The target was a phosphopantetheine-binding protein from Burkholderia pseudomallei.

Target sequence: WRGGARARTLRRIEGGAQPRGQAARTALQRELADLWERLLQVGQIGVTDDFFVLGGQSLKAIEMVAEVGRRYGVKIQLRQFYENPTIRYLETLLTERA

Starting nanobody, numbered sequentially along the chain: DVQLVESGGGLVQAGGSLRLSCAASGFTFSSYYMYWGRQAPGKGREWVSGINPRGNSTAYASSVKGRFTISRDNAKNTLYLQMNNLKPEDTALYYCVKGPPKDYGDSDIYDNDFYWGQGTQVTVSS

Structure prediction before any mutation:
């Protein structure tokens, strides 16, 4: 959200609830979720959530891919990410040589 | 020229419902992510909901999840927000927002920040 940083933060699921079907299962998925939460200012990101549905911009996608490349030493083509912009797919690209 | 024209706002009692519409023109609507945002009096703009180009992936702010439903009709170039069980804290100016395209390689990827409509006022009385 432009102009009000705190207004763009989504509420986390309260009361100790565990999201079903979206929970990070691996350390890599958690790391990617943490990165996305920081970049998008959105909490409780699931591994099947679409980066752009969550309010991601094209510039943020470029930043995200560049940071992932730096951290994990794997070239991620932006085109590949756009085809399936989820943490689950990004993890498959990182664990398989693209 | 890109145009986003919101409608369907108004005054409603708490617990009531409204359906917002956004008529889009000047771009290939079905190729773009779309959003609803809102701005309450004296507050910053808040992301409310988003939807992918096909309409089969959605997300919501925690404050509206379970009460609001975003949808789109690509044949009519129209974005919708069904708002149920409205609360006084939902009072805000609601904006239709054009987001990024679905495809990499379009020049819009690098130049296309979010484009905001004029907004439609929603006022929820207690």

All structures and binding effects described here come from computed models of the complex, not from measurements.

The first round made the mutation I109->V in the binder's CDR3, and the variant was predicted to bind more tightly. I109 had made no consistent contact, whereas valine rested against target I62, and binder D113 gained contact with target S58. The smaller side chain may have let the loop settle closer. This variant became the baseline.

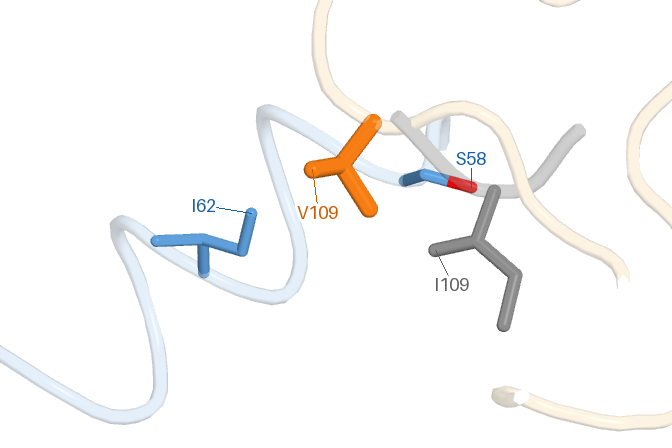
I109->V near target S58 and I62, with the old binder overlaid on the new pose, the old side chain gray, the new one orange and target residues blue. The close-ups each come from a single predicted structure, whose polar contacts are dashed; a bond that most other predictions lack is treated as absent in the text.

Round 2 combined Y33->V in CDR1 with A59->W in CDR2 and came out far behind in the prediction, with no reliable binding arrangement. Y33 had hydrogen-bonded to target D50 and packed against D50, F52 and V53, while A59 only grazed target G16, V53 and L54. Valine lacks the tyrosine's reach and hydroxyl, and tryptophan may have been too bulky, but their effects could not be separated.

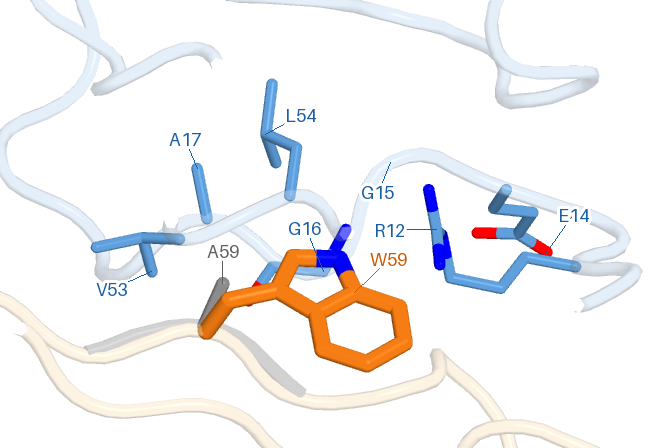
A59->W near target G16, V53 and L54, overlaid on the earlier pose.

In round 3, T58->Q in CDR2 and D113->Q in CDR3 were expected to reduce affinity greatly. The model could not place the variant with confidence. T58 had only brushed target V53, but D113 had hydrogen-bonded to both the backbone and side chain of target S58. A longer, neutral glutamine may not reproduce that geometry.

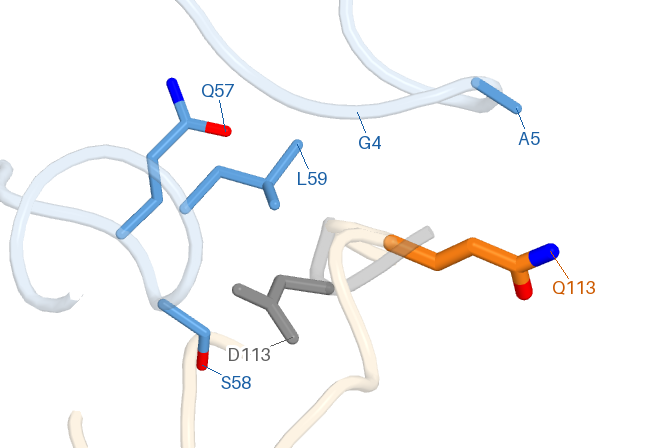
D113->Q beside target Q57, S58 and L59.

The neighboring CDR3 mutations N112->T and D113->N, in round 4, were predicted to be very damaging and left the complex poorly defined. N112 had lain against target A7. Asparagine nearly matches aspartate in shape, so the result hinted that D113's charge mattered at target S58, although the branched threonine could also have been responsible.

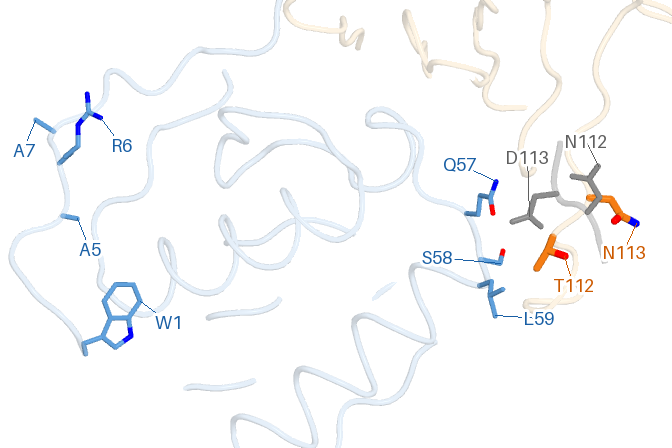
N112->T and D113->N near target A7, Q57 and S58.

Round 5 paired Y33->N with N112->L, and the variant was predicted to bind far more weakly. No dependable pose emerged. Asparagine can form hydrogen bonds but offers little of the surface that Y33 spread over target F52 and V53. Leucine also removed a polar group beside target A7.

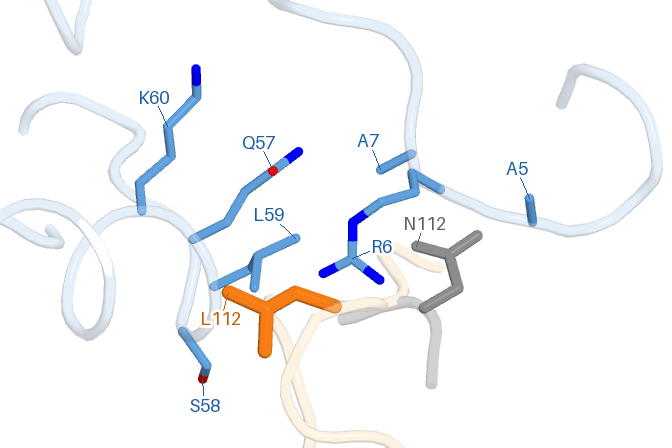
N112->L near target A7, Q57 and S58, overlaid on the earlier pose.

With S57->N in CDR2 and F114->R in CDR3, round 6 came out behind in the prediction. N57 packed against target V53, which serine had only skimmed. R114 kept contact with target Q57 and hydrogen-bonded to the G56 backbone, but gave up the phenylalanine's packing on A7 and L10. The binder shifted, separating its W47, Y104 and S107 from target L10, R79 and S58, respectively. The new contacts apparently did not repay these losses.

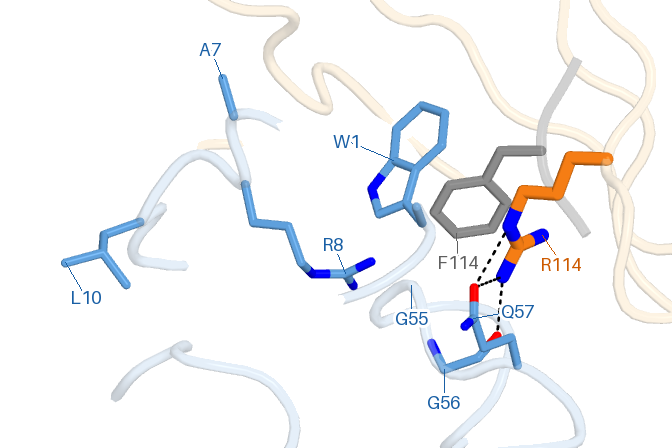
F114->R among target A7, L10, G56 and Q57.

Round 7 introduced T58->R in CDR2 with P101->S, G105->D and S107->I in CDR3, a set expected to enhance affinity. G105 had lacked a stable partner, whereas aspartate formed a salt bridge with target R79. I107 exchanged the serine's hydrogen bond to target S58 for packing on L78 and Y82. R58 and S101 remained marginal to the interface. Matching both the charge and the nonpolar surface of this target helix plausibly explained the gain, though no mutation was isolated. All four entered the baseline.

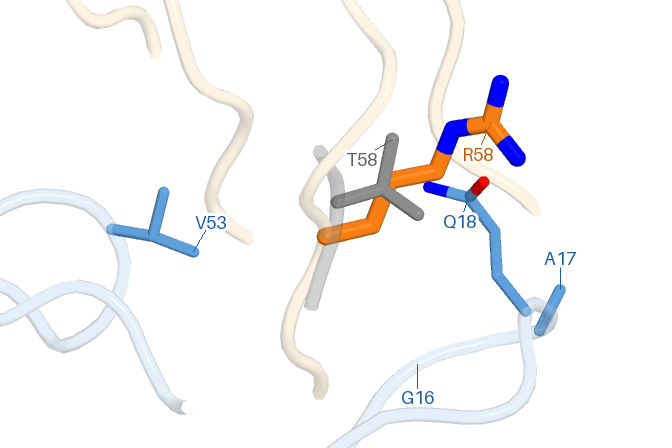
T58->R near target G16, Q18 and V53.

In round 8, Y33->E and R58->K were predicted to be highly damaging, and no convincing complex was obtained. The lysine was a conservative change at a position that only grazed target G16 and V53. Glutamate was the likelier cause, since it removed the aromatic ring and put a negative charge where tyrosine had bonded to the acidic target D50.

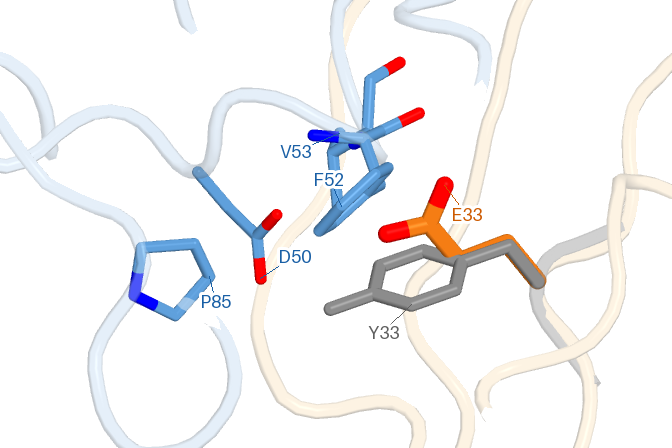
Y33->E near target D50, F52 and V53, overlaid on the earlier pose.

The round 9 variant, carrying Y104->V and D113->Y in CDR3, was predicted to bind more weakly. Valine still touched the tyrosine's partners, target L78, R79 and Y82, though presumably over less area. Y113 lay against target G4 and R6, abandoning the aspartate's contacts with Q57 and S58. Binder S62 and N112 gained hydrogen bonds to target E14 and Q57, respectively, but these seemingly did not compensate.

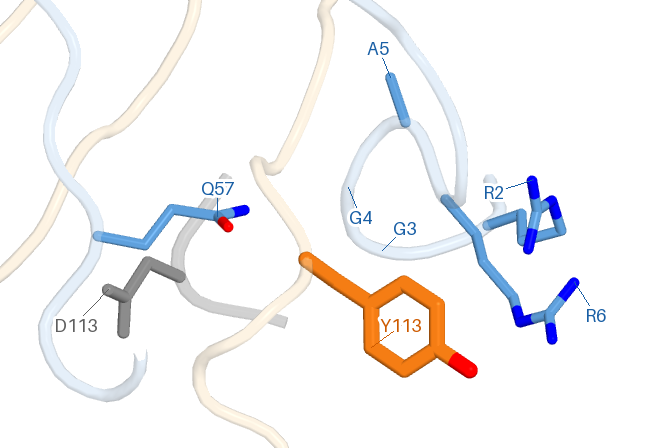
D113->Y near target G4, R6 and Q57, with the old binder overlaid on the new pose.

Round 10 tested I107->P with D113->I and fell far behind in the prediction. Proline lost the isoleucine's packing on target L78 and Y82 and may have constrained the loop. I113, whose side chain cannot hydrogen-bond, rested on target A7 instead of engaging S58. The backbone of binder V109 picked up a bond to target S58, but two useful side-chain contacts had gone together.

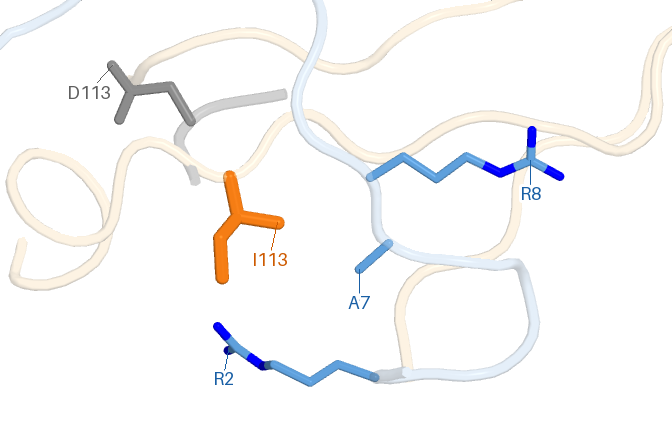
D113->I near target R2, A7 and R8, with the old binder overlaid on the new pose.

In round 11, the CDR2 mutations S57->M and R58->W were predicted to be advantageous. Both old residues had been at the fringe of the interface. Methionine now packed against target D50, while tryptophan lay on target Q18 and P19 and formed a main-chain hydrogen bond with the G16 backbone. An indole is well suited to covering a proline ring, and this packing may have aligned the two backbones. The pair was carried into the baseline.

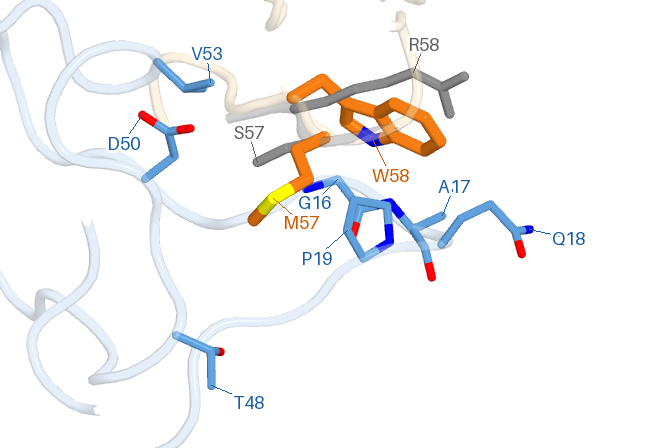
S57->M and R58->W near target G16, Q18, P19 and D50.

Y33->M, the sole mutation in round 12, was expected to reduce affinity sharply. The binder no longer had a well-defined position, and this time the loss could be assigned to residue 33 alone. Methionine is large and hydrophobic, but it supplies neither a flat ring for target F52 and V53 nor a hydroxyl for D50.

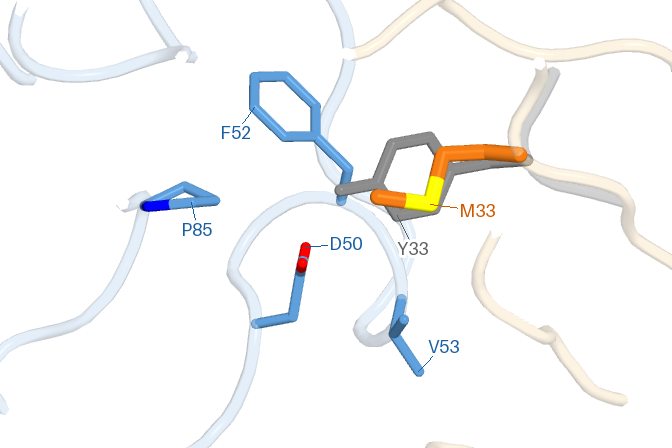
Y33->M beside target D50, F52 and V53.

Round 13 made K102->Y in CDR3, and the variant was predicted to bind more weakly. Lysine and tyrosine alike had only glancing contact with target Y82, so local contacts did not explain the result. The binder shifted and its framework W47 lost contact with target I13, suggesting an indirect effect.

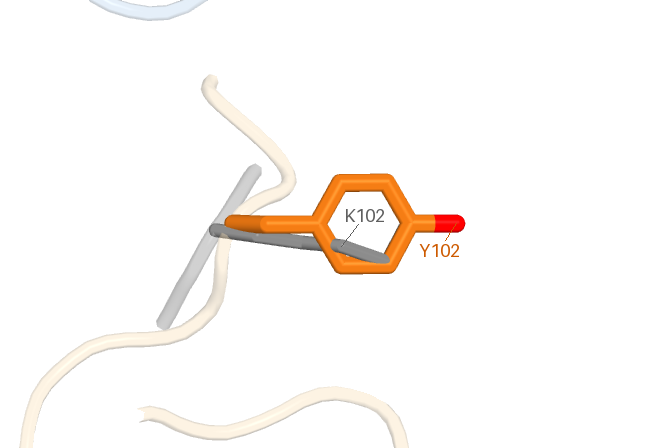
K102->Y, with no target residue close enough to be drawn.

Round 14 brought together Y33->G, Y104->F, I107->L and N112->V, and came out far behind in the prediction, without a credible pose. The mutations at 104 and 107 preserved nonpolar side chains facing target Y82, and N112 had scarcely reached target Q57. Glycine removed the whole side chain serving target D50, F52 and V53, making it the leading suspect.

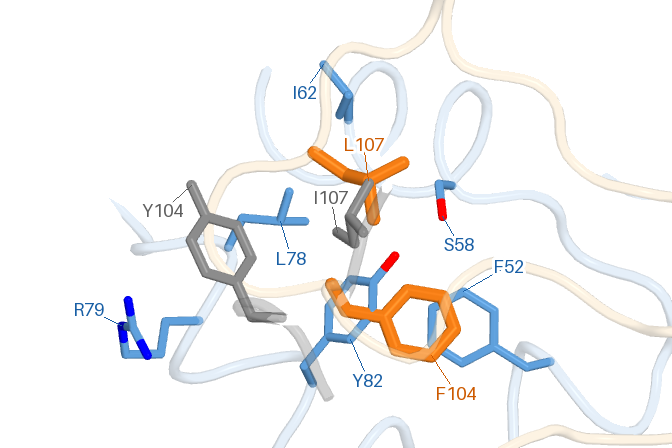
Y104->F and I107->L near target L78, R79 and Y82, overlaid on the earlier pose.

The round 15 mutations, Y33->F, W58->Y, K102->Y and I107->L, were predicted to be severely damaging. The placement of the binder was again uncertain. Phenylalanine retained the ring but could not hydrogen-bond to target D50, and Y58 offered less surface than tryptophan for target Q18 and P19. Because K102->Y had already been unfavorable alone, this round did not establish that the Y33 hydroxyl was essential.

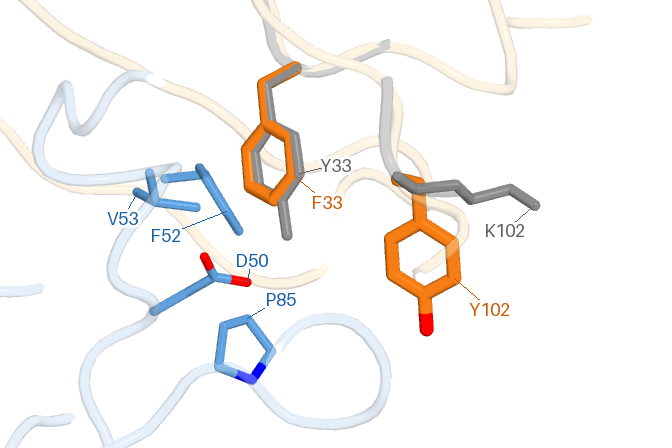
Y33->F and K102->Y, with target D50, F52 and V53, overlaid on the earlier pose.

Round 16 combined Y33->R, M57->Y, I107->W and F114->N, and the variant was predicted to bind much more weakly. R33 replaced the hydrogen bond to target D50 with a salt bridge and still packed on F52 and V53. Y57 added hydrogen bonds to target D49, and W107 spread across target S58, L78 and Y82. N114 hydrogen-bonded to target Q57 but lost the ring's packing on W1. The pose moved, bringing the binder's S101 backbone into a bond with target Y82 and taking its W47 off target I13. The contacts alone did not explain so large a decline, a reminder that more contacts need not mean a better fit.

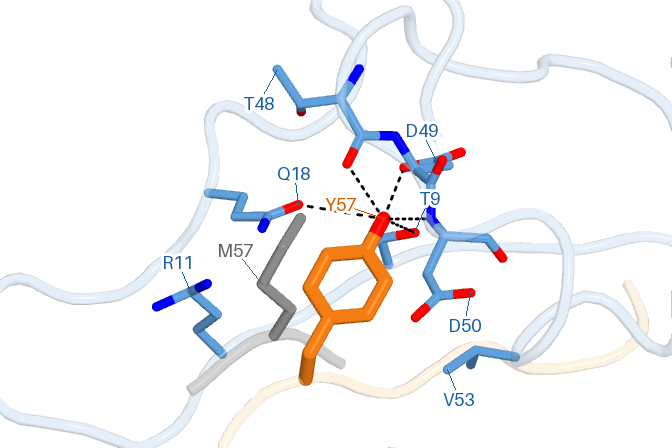
M57->Y near target Q18, D49, D50 and V53.

In round 17, Y33->R and Y104->H were expected to reduce affinity substantially, and no trustworthy arrangement was found. The arginine's earlier salt bridge with target D50 therefore did not guarantee a stable pose. Histidine also put a smaller, more polar ring where Y104 had covered target L78, R79 and Y82, so two packing sites may have suffered at once.

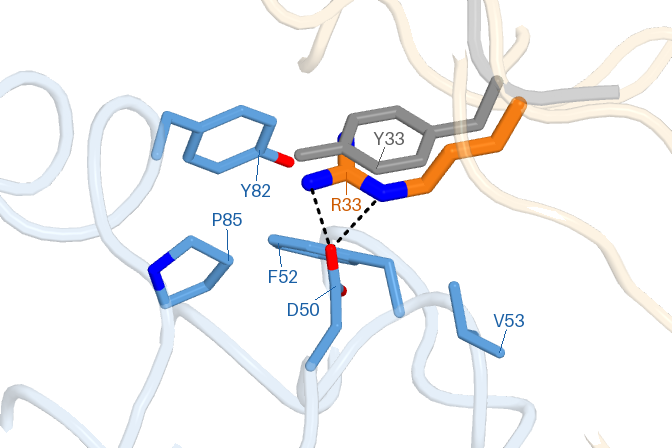
Y33->R near target D50, F52 and V53.

Round 18 restored the starting CDR2 residues through M57->S and W58->T, and came out far behind in the prediction. Serine only grazed target D50 and V53, and threonine only V53. The packing on target Q18 and P19 and the backbone bond to G16 disappeared, as did the contact between binder W116 and target W1. This reversal supported the value of the larger pair, without separating their contributions.

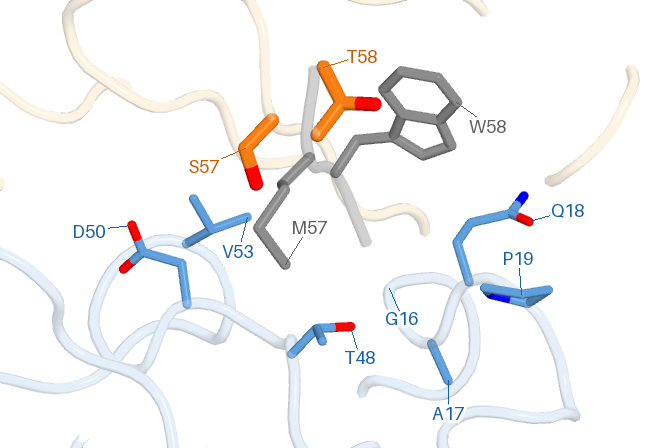
M57->S and W58->T near target G16, Q18, P19 and D50.

The best design overall was the baseline from round 11, which carried S57->M, T58->W, P101->S, G105->D, S107->I and I109->V. It had a confidently modelled interface and was predicted to bind far more tightly than the starting nanobody.

Final sequence: DVQLVESGGGLVQAGGSLRLSCAASGFTFSSYYMYWGRQAPGKGREWVSGINPRGNMWAYASSVKGRFTISRDNAKNTLYLQMNNLKPEDTALYYCVKGPSKDYDDIDVYDNDFYWGQGTQVTVSS

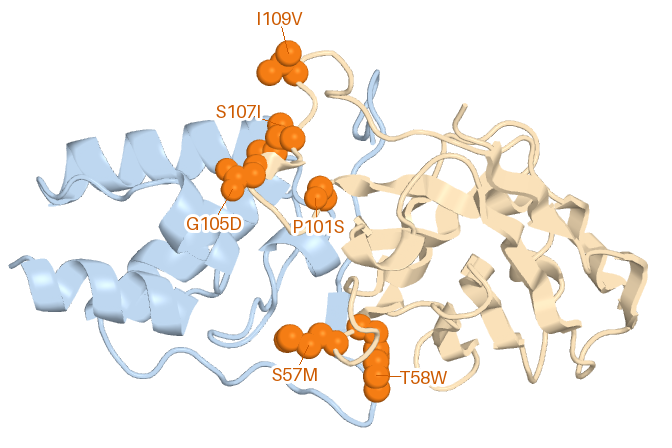
The whole final complex, with the target pale blue, the binder pale orange and side chains that differ from the start as orange spheres.

Against this target, the predictions favored a tyrosine at binder position 33, combining a hydrogen bond to target D50 with packing on F52 and V53. Binder Y35 and P100 met the same patch. In CDR2, they favored methionine at 57 and tryptophan at 58, reaching target D50 and the G16 to P19 loop. The target helix bearing L78, R79 and Y82 was best served by an aromatic residue at 104, an acidic one at 105 and a hydrophobic one at 107.

Around these sites, binder W47, F114 and W116 packed on target W1, with W47 also covering L10 and I13. Binder Y60 and S62 paired their backbones with target E14 and R12, respectively, and K65 formed a salt bridge with E14. These mostly framework contacts were modelled but, apart from F114, never tested by mutation.

The predictions argued most consistently against replacing binder Y33. They also disfavored shrinking the CDR2 pair and placing tyrosine at 102. Variants that replaced D113 or made position 114 polar all fell behind, although each carried other mutations, and D113's bonds to target S58 were not among the final design's main contacts. The favored course was to preserve the aromatic packing and extend the interface from positions that had made little contact, using side chains matched to the nearby target surface.